# Nanobody variants against mannose-1-phosphate guanylyltransferase (GDP) / mannose-6-phosphate isomerase

The target was mannose-1-phosphate guanylyltransferase (GDP) / mannose-6-phosphate isomerase.

Target sequence: MKKVTKCPWGNFEVLLDAPDHKVKRIVVEPGGCLSLQLHHLRSEHWFIVSGRGIAIVDGKKKSIRAGSSIDIPKKSKHRVQNSFDEVLVFIEVQTGDYCGDDDIERFEDKYGRI

Starting nanobody, numbered sequentially: EVQLLESGGGEVQPGGSLRLSCAASGFTISTYTMSWYRQAPGKQREWVSTILKPGRTAYAESVKGRFTISRDNAKNTLYLQMSSLRAEDTAVYYCATYLRPADSSYLDWEKRYWGQGTLVTVKP

Folding the sequences together gives this model.
Amino acid sequence: MKKVTKCPWGNFEVLLDAPDHKVKRIVVEPGGCLSLQLHHLRSEHWFIVSGRGIAIVDGKKKSIRAGSSIDIPKKSKHRVQNSFDEVLVFIEVQTGDYCGDDDIERFEDKYGRI
Amino acid sequence: EVQLLESGGGEVQPGGSLRLSCAASGFTISTYTMSWYRQAPGKQREWVSTILKPGRTAYAESVKGRFTISRDNAKNTLYLQMSSLRAEDTAVYYCATYLRPADSSYLDWEKRYWGQGTLVTVKP
């Protein structure tokens, strides 16, 4: 049985987990907003499967929709926000020296996780 | 009750060394990511170092090679060994972690906890 992790903004599922890479399917519910965050030991690539949203990487906003892609370098502050009425779904590919979920630093969070 | 209590700060000459401690209570540090941050007067709080599970470490570029983060699980205590200290290392140093509140009546997710800080002053 695949494990789905519940989060305040939606959920994610780990599709592949290895020491130097990880693949997640991330679901952001309408109104969901991931924290403004960075990772010290990994980079990420996002590919948007469906829905719409706003991505922020190093302070720069980009509208995203199905087919969009975003590269997030190691240590870059980033977030995604779904202020639309459809679920936002994207695939996140992580690469780097360490891809554990505990490698996270949050700067802003709608849900009080600062 | 969750508490993080820093100690070990003080005045030191350039090139000197200090060891900071962060005594944790209300949770077991070995199962959580633990971090050090610092805040110089008039500046934003900045990340210094993190110890991840199962014990991997990461450092800000400005302290790499000079600072070492560690923990003693038996004492439930986080450490920051600082060496080759410089004037720009002067700051209040904080330890921090993410925990799920044990006594929350809400369905809260992880919450960040901070210590009160310990002052390190590197004399000019």

All structures and outcomes described here were computed with a structural model and have not been verified by measurement.

## T33Y

The first step placed tyrosine at the binder's CDR1 residue T33, which hydrogen-bonded to target D102. The mutation was predicted to diminish binding relative to the starting design, which remained the baseline. No reliable pose emerged, possibly because the ring was too bulky for this site.

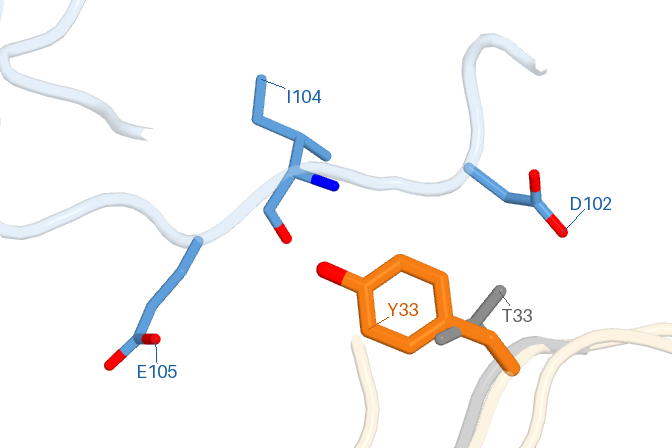
T33Y overlaid on the baseline pose near target D102, I104 and E105, with the old side chain gray, the new one orange and target residues blue. Each close-up shows one of several predicted models, with close polar atoms joined by dashes; only those that persist from model to model count as bonds in the text.

## R56I and W109P

In the binder, CDR2 residue R56 hydrogen-bonded to the backbone of target D97, and CDR3 residue W109 lay against target P8 and R113. With isoleucine and proline in their places, the variant underperformed in silico and was dropped. Its placement was uncertain, and neither mutation could be singled out.

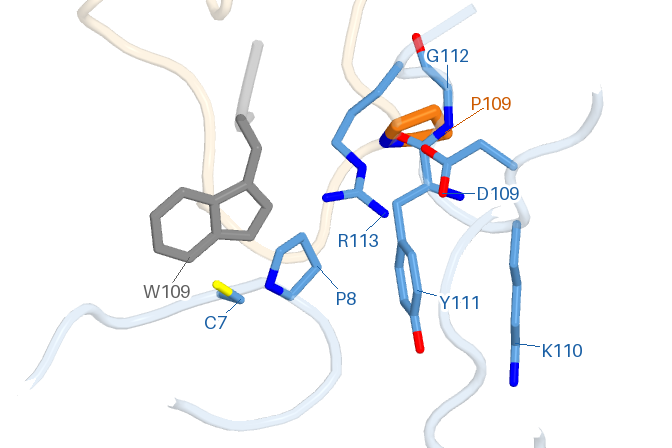
W109P overlaid on the baseline pose near target P8, Y111 and R113.

## R56N

Asparagine alone replaced R56, the partner of the target D97 backbone. This was predicted to be neutral and was not retained. N56 rested on target L41, and binder A58 gained contact with target H40, suggesting that the original hydrogen bond was replaceable.

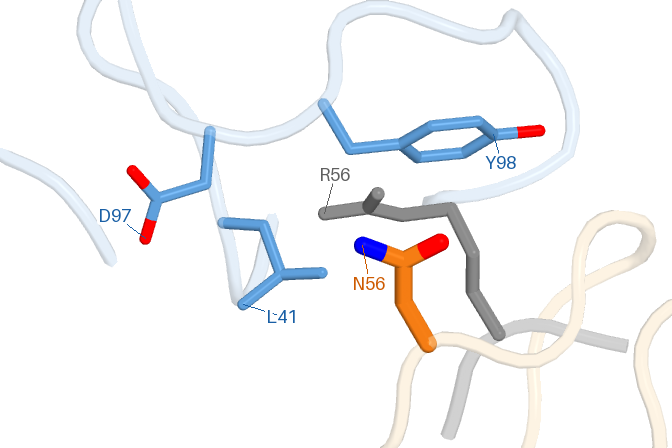
R56N beside target L41, D97 and Y98.

## K53F, W109M and E110D

Binder K53 touched target D102 and hydrogen-bonded to it through its own backbone, W109 contacted target P8 and R113, and E110 formed a salt bridge with target R106. The triple mutant was predicted to bind more weakly, so the baseline stood. Without a dependable pose, the cause remained unresolved.

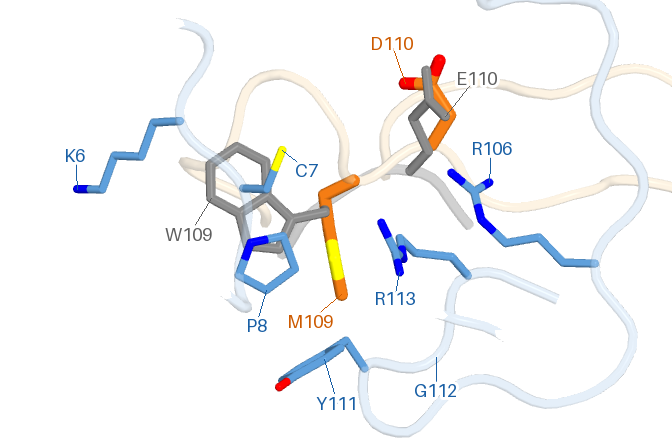
W109M and E110D near target P8, R106 and R113.

## R112D

Aspartate replaced CDR3 residue R112, which leaned on target I114. Predicted to be deleterious, the mutation was set aside. The complex could not be modelled with confidence, but a negative charge near target E105 may have been repulsive.

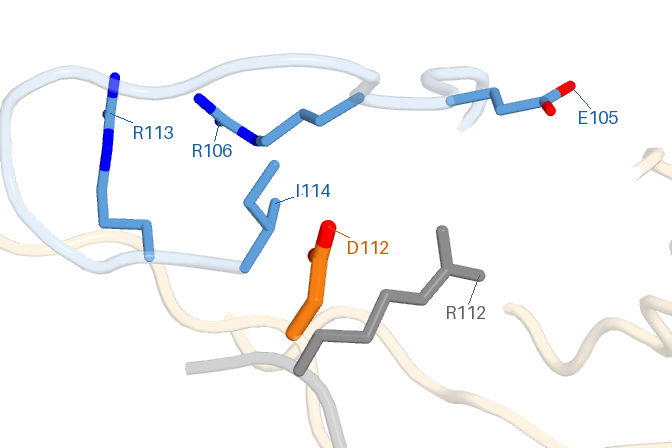
R112D with target E105, R106, R113 and I114.

## L107D

CDR3 residue L107, which had no persistent target contact, became aspartate. The mutation was predicted to boost binding and entered the baseline. D107 lay against target T5 and K6 and hydrogen-bonded to the K6 backbone, including through its own main chain, while binder R56 gained contact with target L41. The polar residue probably helped anchor CDR3 to the target's N-terminal segment.

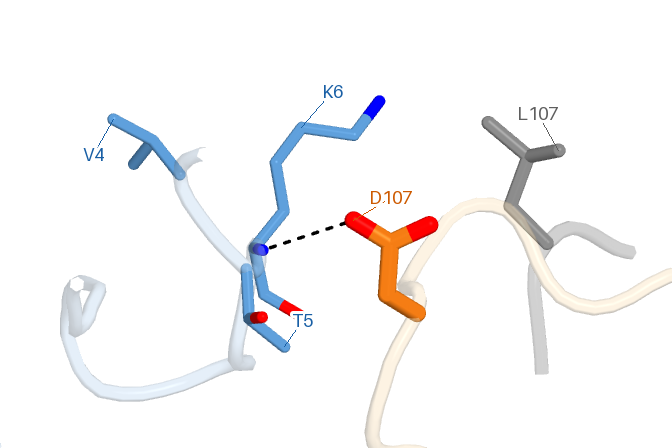
L107D near target V4, T5 and K6, with the previous binder overlaid on the new pose.

## P54G

Glycine replaced CDR2 residue P54, which sat against target Y98. Predicted binding was essentially unchanged, and proline was kept. G54 made no lasting contact, so the proline ring apparently contributed little on balance.

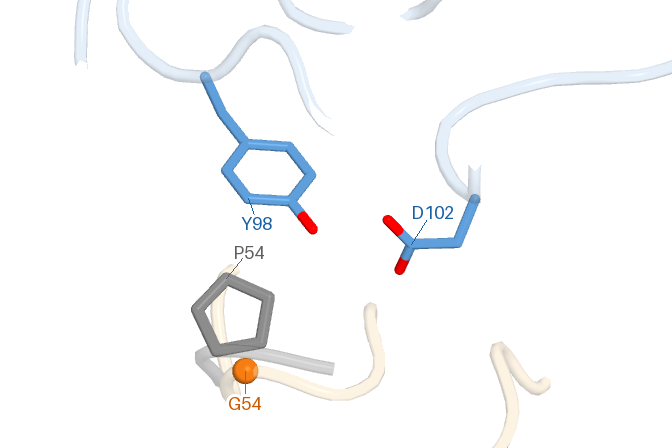
P54G beside target Y98 and D102.

## L52D

CDR2 residue L52, nestled among target L41, Y98, D102 and D103, was changed to aspartate. The variant was predicted to bind far more weakly and was rejected. No trustworthy pose was obtained. Aspartate probably removed nonpolar packing while bringing a negative charge next to the target's carboxylates.

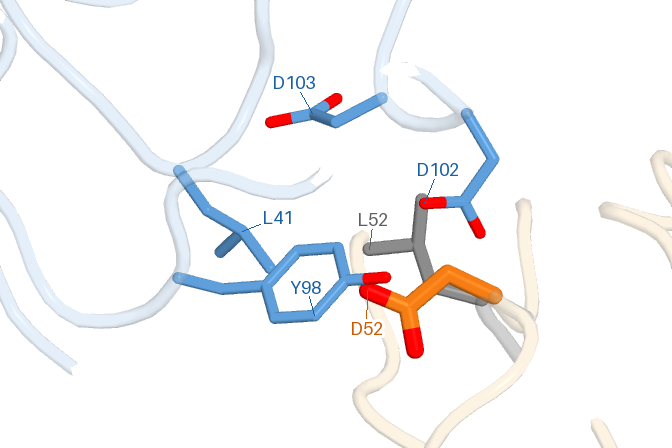
L52D overlaid on the baseline pose among target L41, Y98, D102 and D103.

## T33D, T50D and R56Y

Binder T33 hydrogen-bonded to target D102, T50 grazed target H40, and R56 contacted target L41, Y98 and the D97 backbone. Mutating them together was predicted to be strongly deleterious, leaving the baseline unchanged. The binding geometry was uncertain. Added acids near an acidic target loop were a plausible cause, although neither was tested alone.

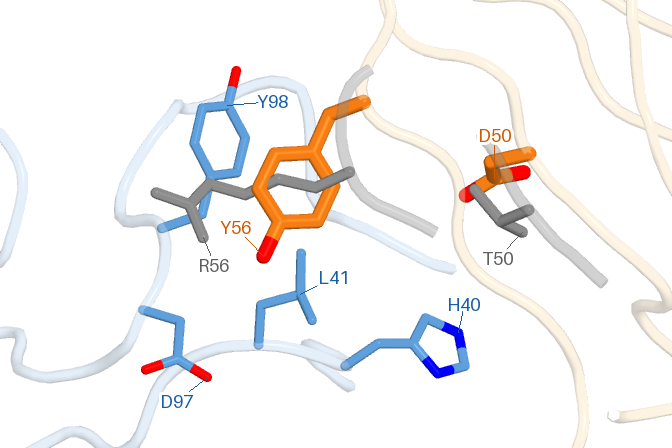
R56Y and T50D with target H40, L41, D97 and Y98.

## W109P

Proline alone replaced W109, which now touched target P8, Y111 and R113. This variant underperformed in silico and was discarded. It had no well-defined pose. Proline restricts the backbone and lacks an amide hydrogen, so it may have distorted CDR3.

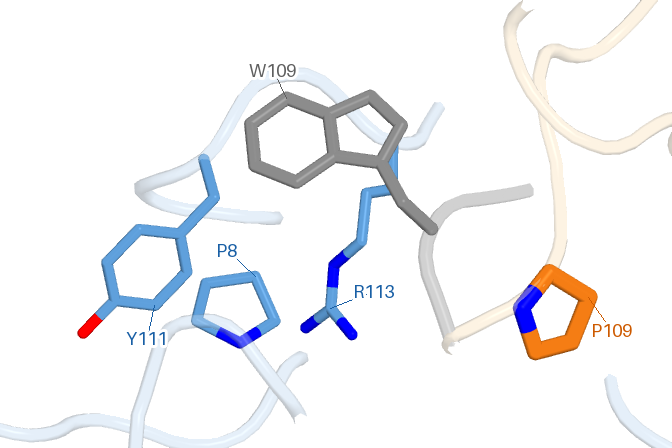
W109P beside target P8, Y111 and R113.

## R56I, W109D and E110L

Before this step, binder R56 engaged target L41, D97 and Y98, W109 met target P8, Y111 and R113, and E110 only brushed target R106 and R113. The combination was predicted to be neutral and was not adopted. I56 kept contact with target Y98, D109 scarcely reached target R113, and L110 remained peripheral. Unless the mutations offset one another, the tryptophan ring was dispensable, consistent with a backbone effect in W109P.

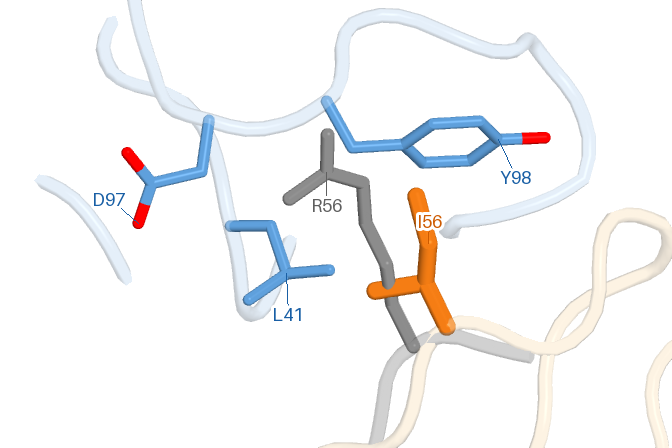
R56I near target L41, D97 and Y98.

## P54S, Y106P and E110G

Binder P54 contacted target Y98, Y106 lay along target K6, C7 and P8, and E110 lightly touched target R106 and R113. Together, the mutations were predicted to diminish binding, and none was kept. No reliable structure explained the result, though a new proline and glycine could have altered the shape of CDR3.

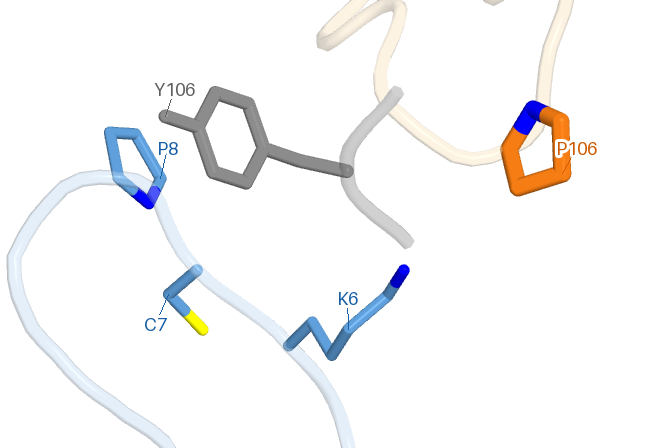
Y106P overlaid on the baseline pose near target K6, C7 and P8.

## R56Y

Tyrosine replaced R56, which rested on target L41 and Y98 and bonded to the D97 backbone. The variant performed on a par with the baseline in silico and was not carried forward. Y56 preserved the packing without the hydrogen bond, and binder L52 lost contact with target D102. This tolerance pointed toward the aspartates as the likelier problem in the T33D, T50D and R56Y combination.

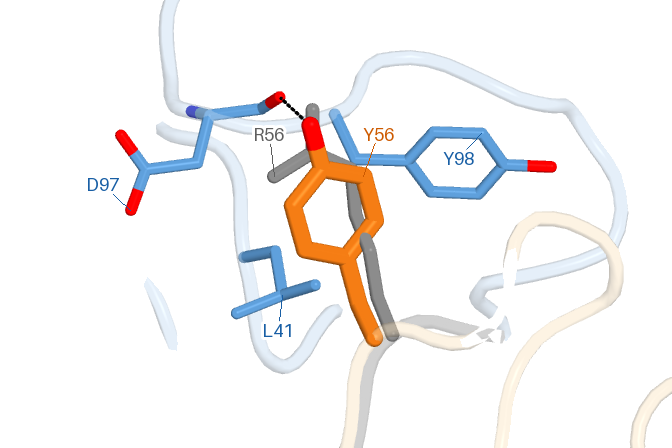
R56Y with target L41, D97 and Y98.

## Y98W, Y106F and D107G

The binder's own Y98, in CDR3, lay against target R106 and hydrogen-bonded to its backbone, while Y106 and D107 together covered target T5 through P8. The triple mutant was predicted to bind more weakly and was dropped. Its pose was unresolved. Loss of the hydrogen bond to target R106 was one possible reason, but no mutation was isolated.

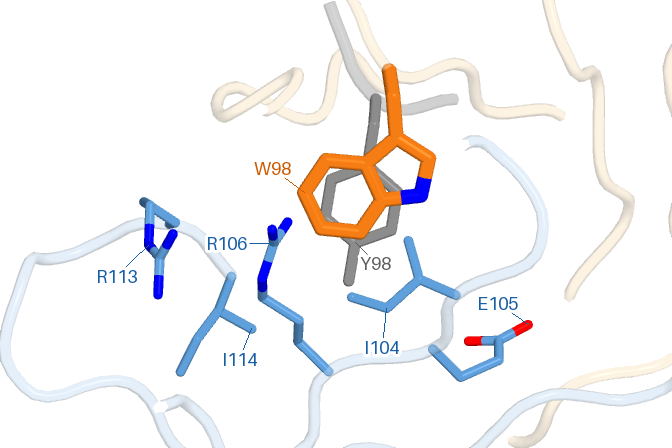
Binder Y98W near target I104, E105 and R106.

## T33A

Alanine replaced T33, which hydrogen-bonded to the side chain and backbone of target D102. The mutation was predicted to boost binding greatly and joined the baseline. A33 simply rested against D102. Given the earlier tyrosine result, a small side chain probably allowed a closer fit that outweighed the lost hydrogen bonds.

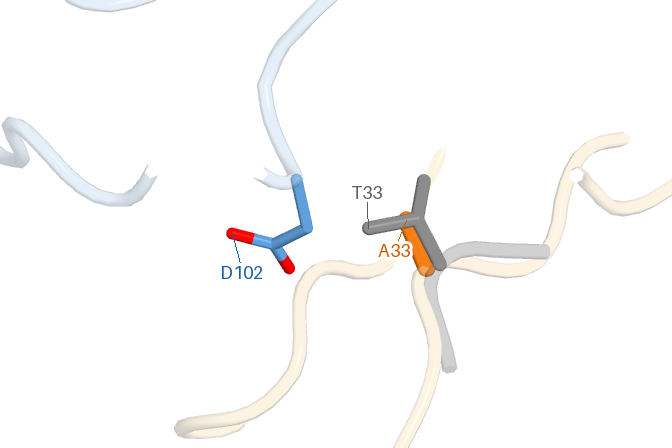
T33A beside target D102.

## R56I, S105K and Y106P

Binder R56 contacted target L41, D97 and Y98, the S105 backbone hydrogen-bonded to target K6, and Y106 touched target K6, C7 and P8. The combined variant outperformed the baseline in silico and replaced it.

I56 retained contact with target Y98, whereas K105 and P106 had no stable partners and D107 lost its hold on target K6. Meanwhile, binder W109 reached target K6 and C7, and binder Y98 reached target I104. CDR3 may have settled into a more favorable arrangement, but no single mutation could be credited.

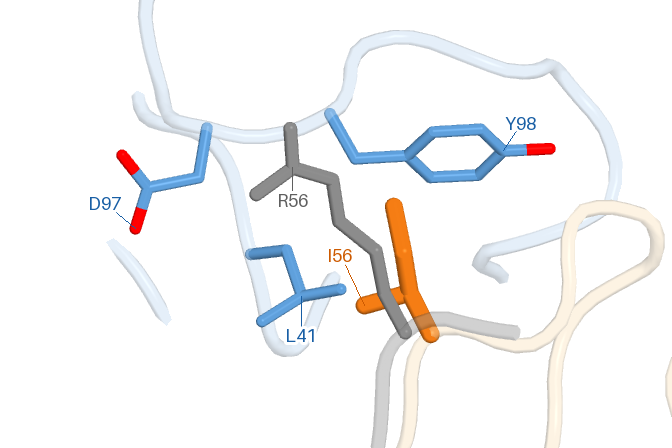
R56I alongside target L41, D97 and Y98.

## L52F and W109L

Binder L52 sat among target L41, Y98, D102 and D103, and W109 contacted target K6, C7, P8 and R113. The paired mutations were predicted to be beneficial, and both were carried forward. F52 kept the same neighbors, perhaps filling the space more completely, and L109 met target P8, Y111 and R113. Binder R112 exchanged its contact with target I114 for a salt bridge to target E105, while binder Y98 and E110 lost their respective contacts with target I104 and R113.

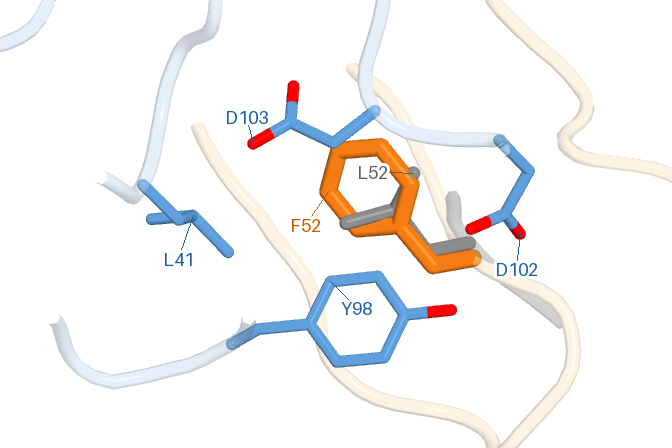
L52F among target L41, Y98, D102 and D103.

## A33T

Threonine was restored in place of A33, which abutted target D102. The reversion was predicted to diminish binding, so alanine stayed. T33 touched and hydrogen-bonded to D102, but the salt bridge from binder R112 to target E105 disappeared. Small size again appeared to matter more than hydrogen bonding here.

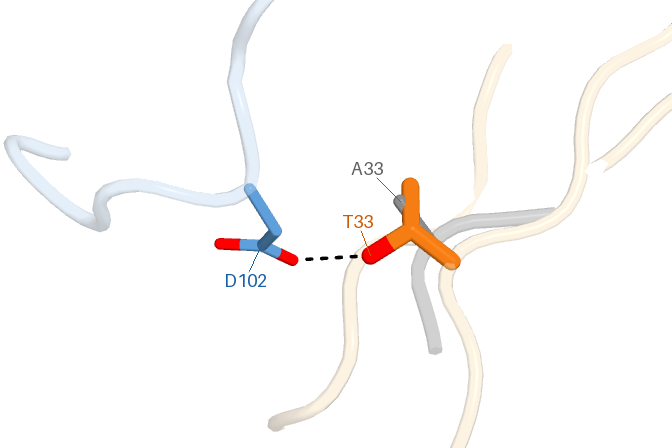
A33T next to target D102.

## F52L

F52, surrounded by target L41, Y98, D102 and D103, was returned to leucine. This variant was predicted to bind far more weakly, and phenylalanine was retained. L52 touched the same residues, but binder A58 lost target L41 and binder R112 lost its salt bridge. Contacts with target I104 and I114 returned. By isolating position 52, this step suggested that the aromatic ring both filled its site better and helped seat the rest of the interface.

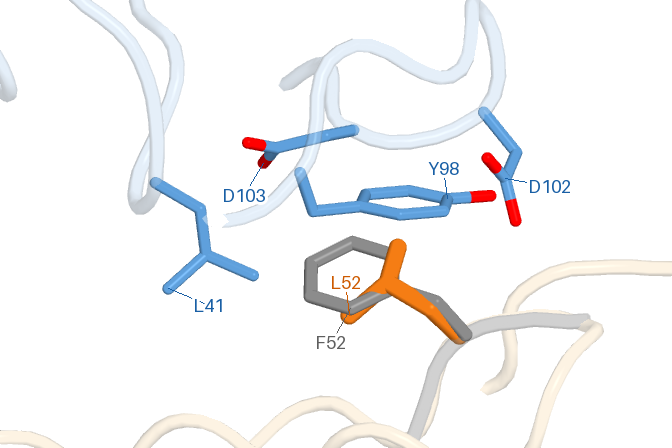
F52L among target L41, Y98, D102 and D103.

## Final design and target preferences

The best design carried T33A, L52F, R56I, S105K, Y106P, L107D and W109L. It was predicted to bind far more tightly than the starting nanobody, and its interface was modelled with confidence.

Final sequence: EVQLLESGGGEVQPGGSLRLSCAASGFTISTYAMSWYRQAPGKQREWVSTIFKPGITAYAESVKGRFTISRDNAKNTLYLQMSSLRAEDTAVYYCATYLRPADSKPDDLEKRYWGQGTLVTVKP

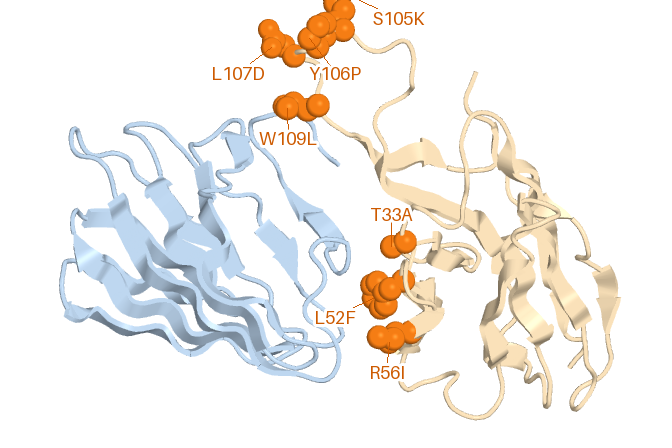
The final complex, with the target pale blue, the binder pale orange and side chains that differ from the start as orange spheres.

The predictions most clearly favored close nonpolar packing against the target loops bearing L41, Y98, D102 and D103, with a small alanine at binder position 33 and an aromatic phenylalanine at 52. Nearby, the binder's K53 backbone bonded to target D102, while position 54 tolerated glycine and 56 accepted varied side chains.

At the target strand bearing E105 and R106, the favored design used complementary charges, R112 and E110, with hydrogen bonds from binder Y37 and Y98. Framework W47 rested on target H40. Of these binder residues, only R112 was tested alone. Leucine sufficed at 109 to cover target P8, Y111 and R113, and aspartate was preferred to leucine at 107, although its bonds to target K6 did not persist.

The predictions disfavored larger residues at binder position 33, aspartate at 52 or 112, and proline at 109. Added acids at 33 and 50 were also suspect, though examined only in combination.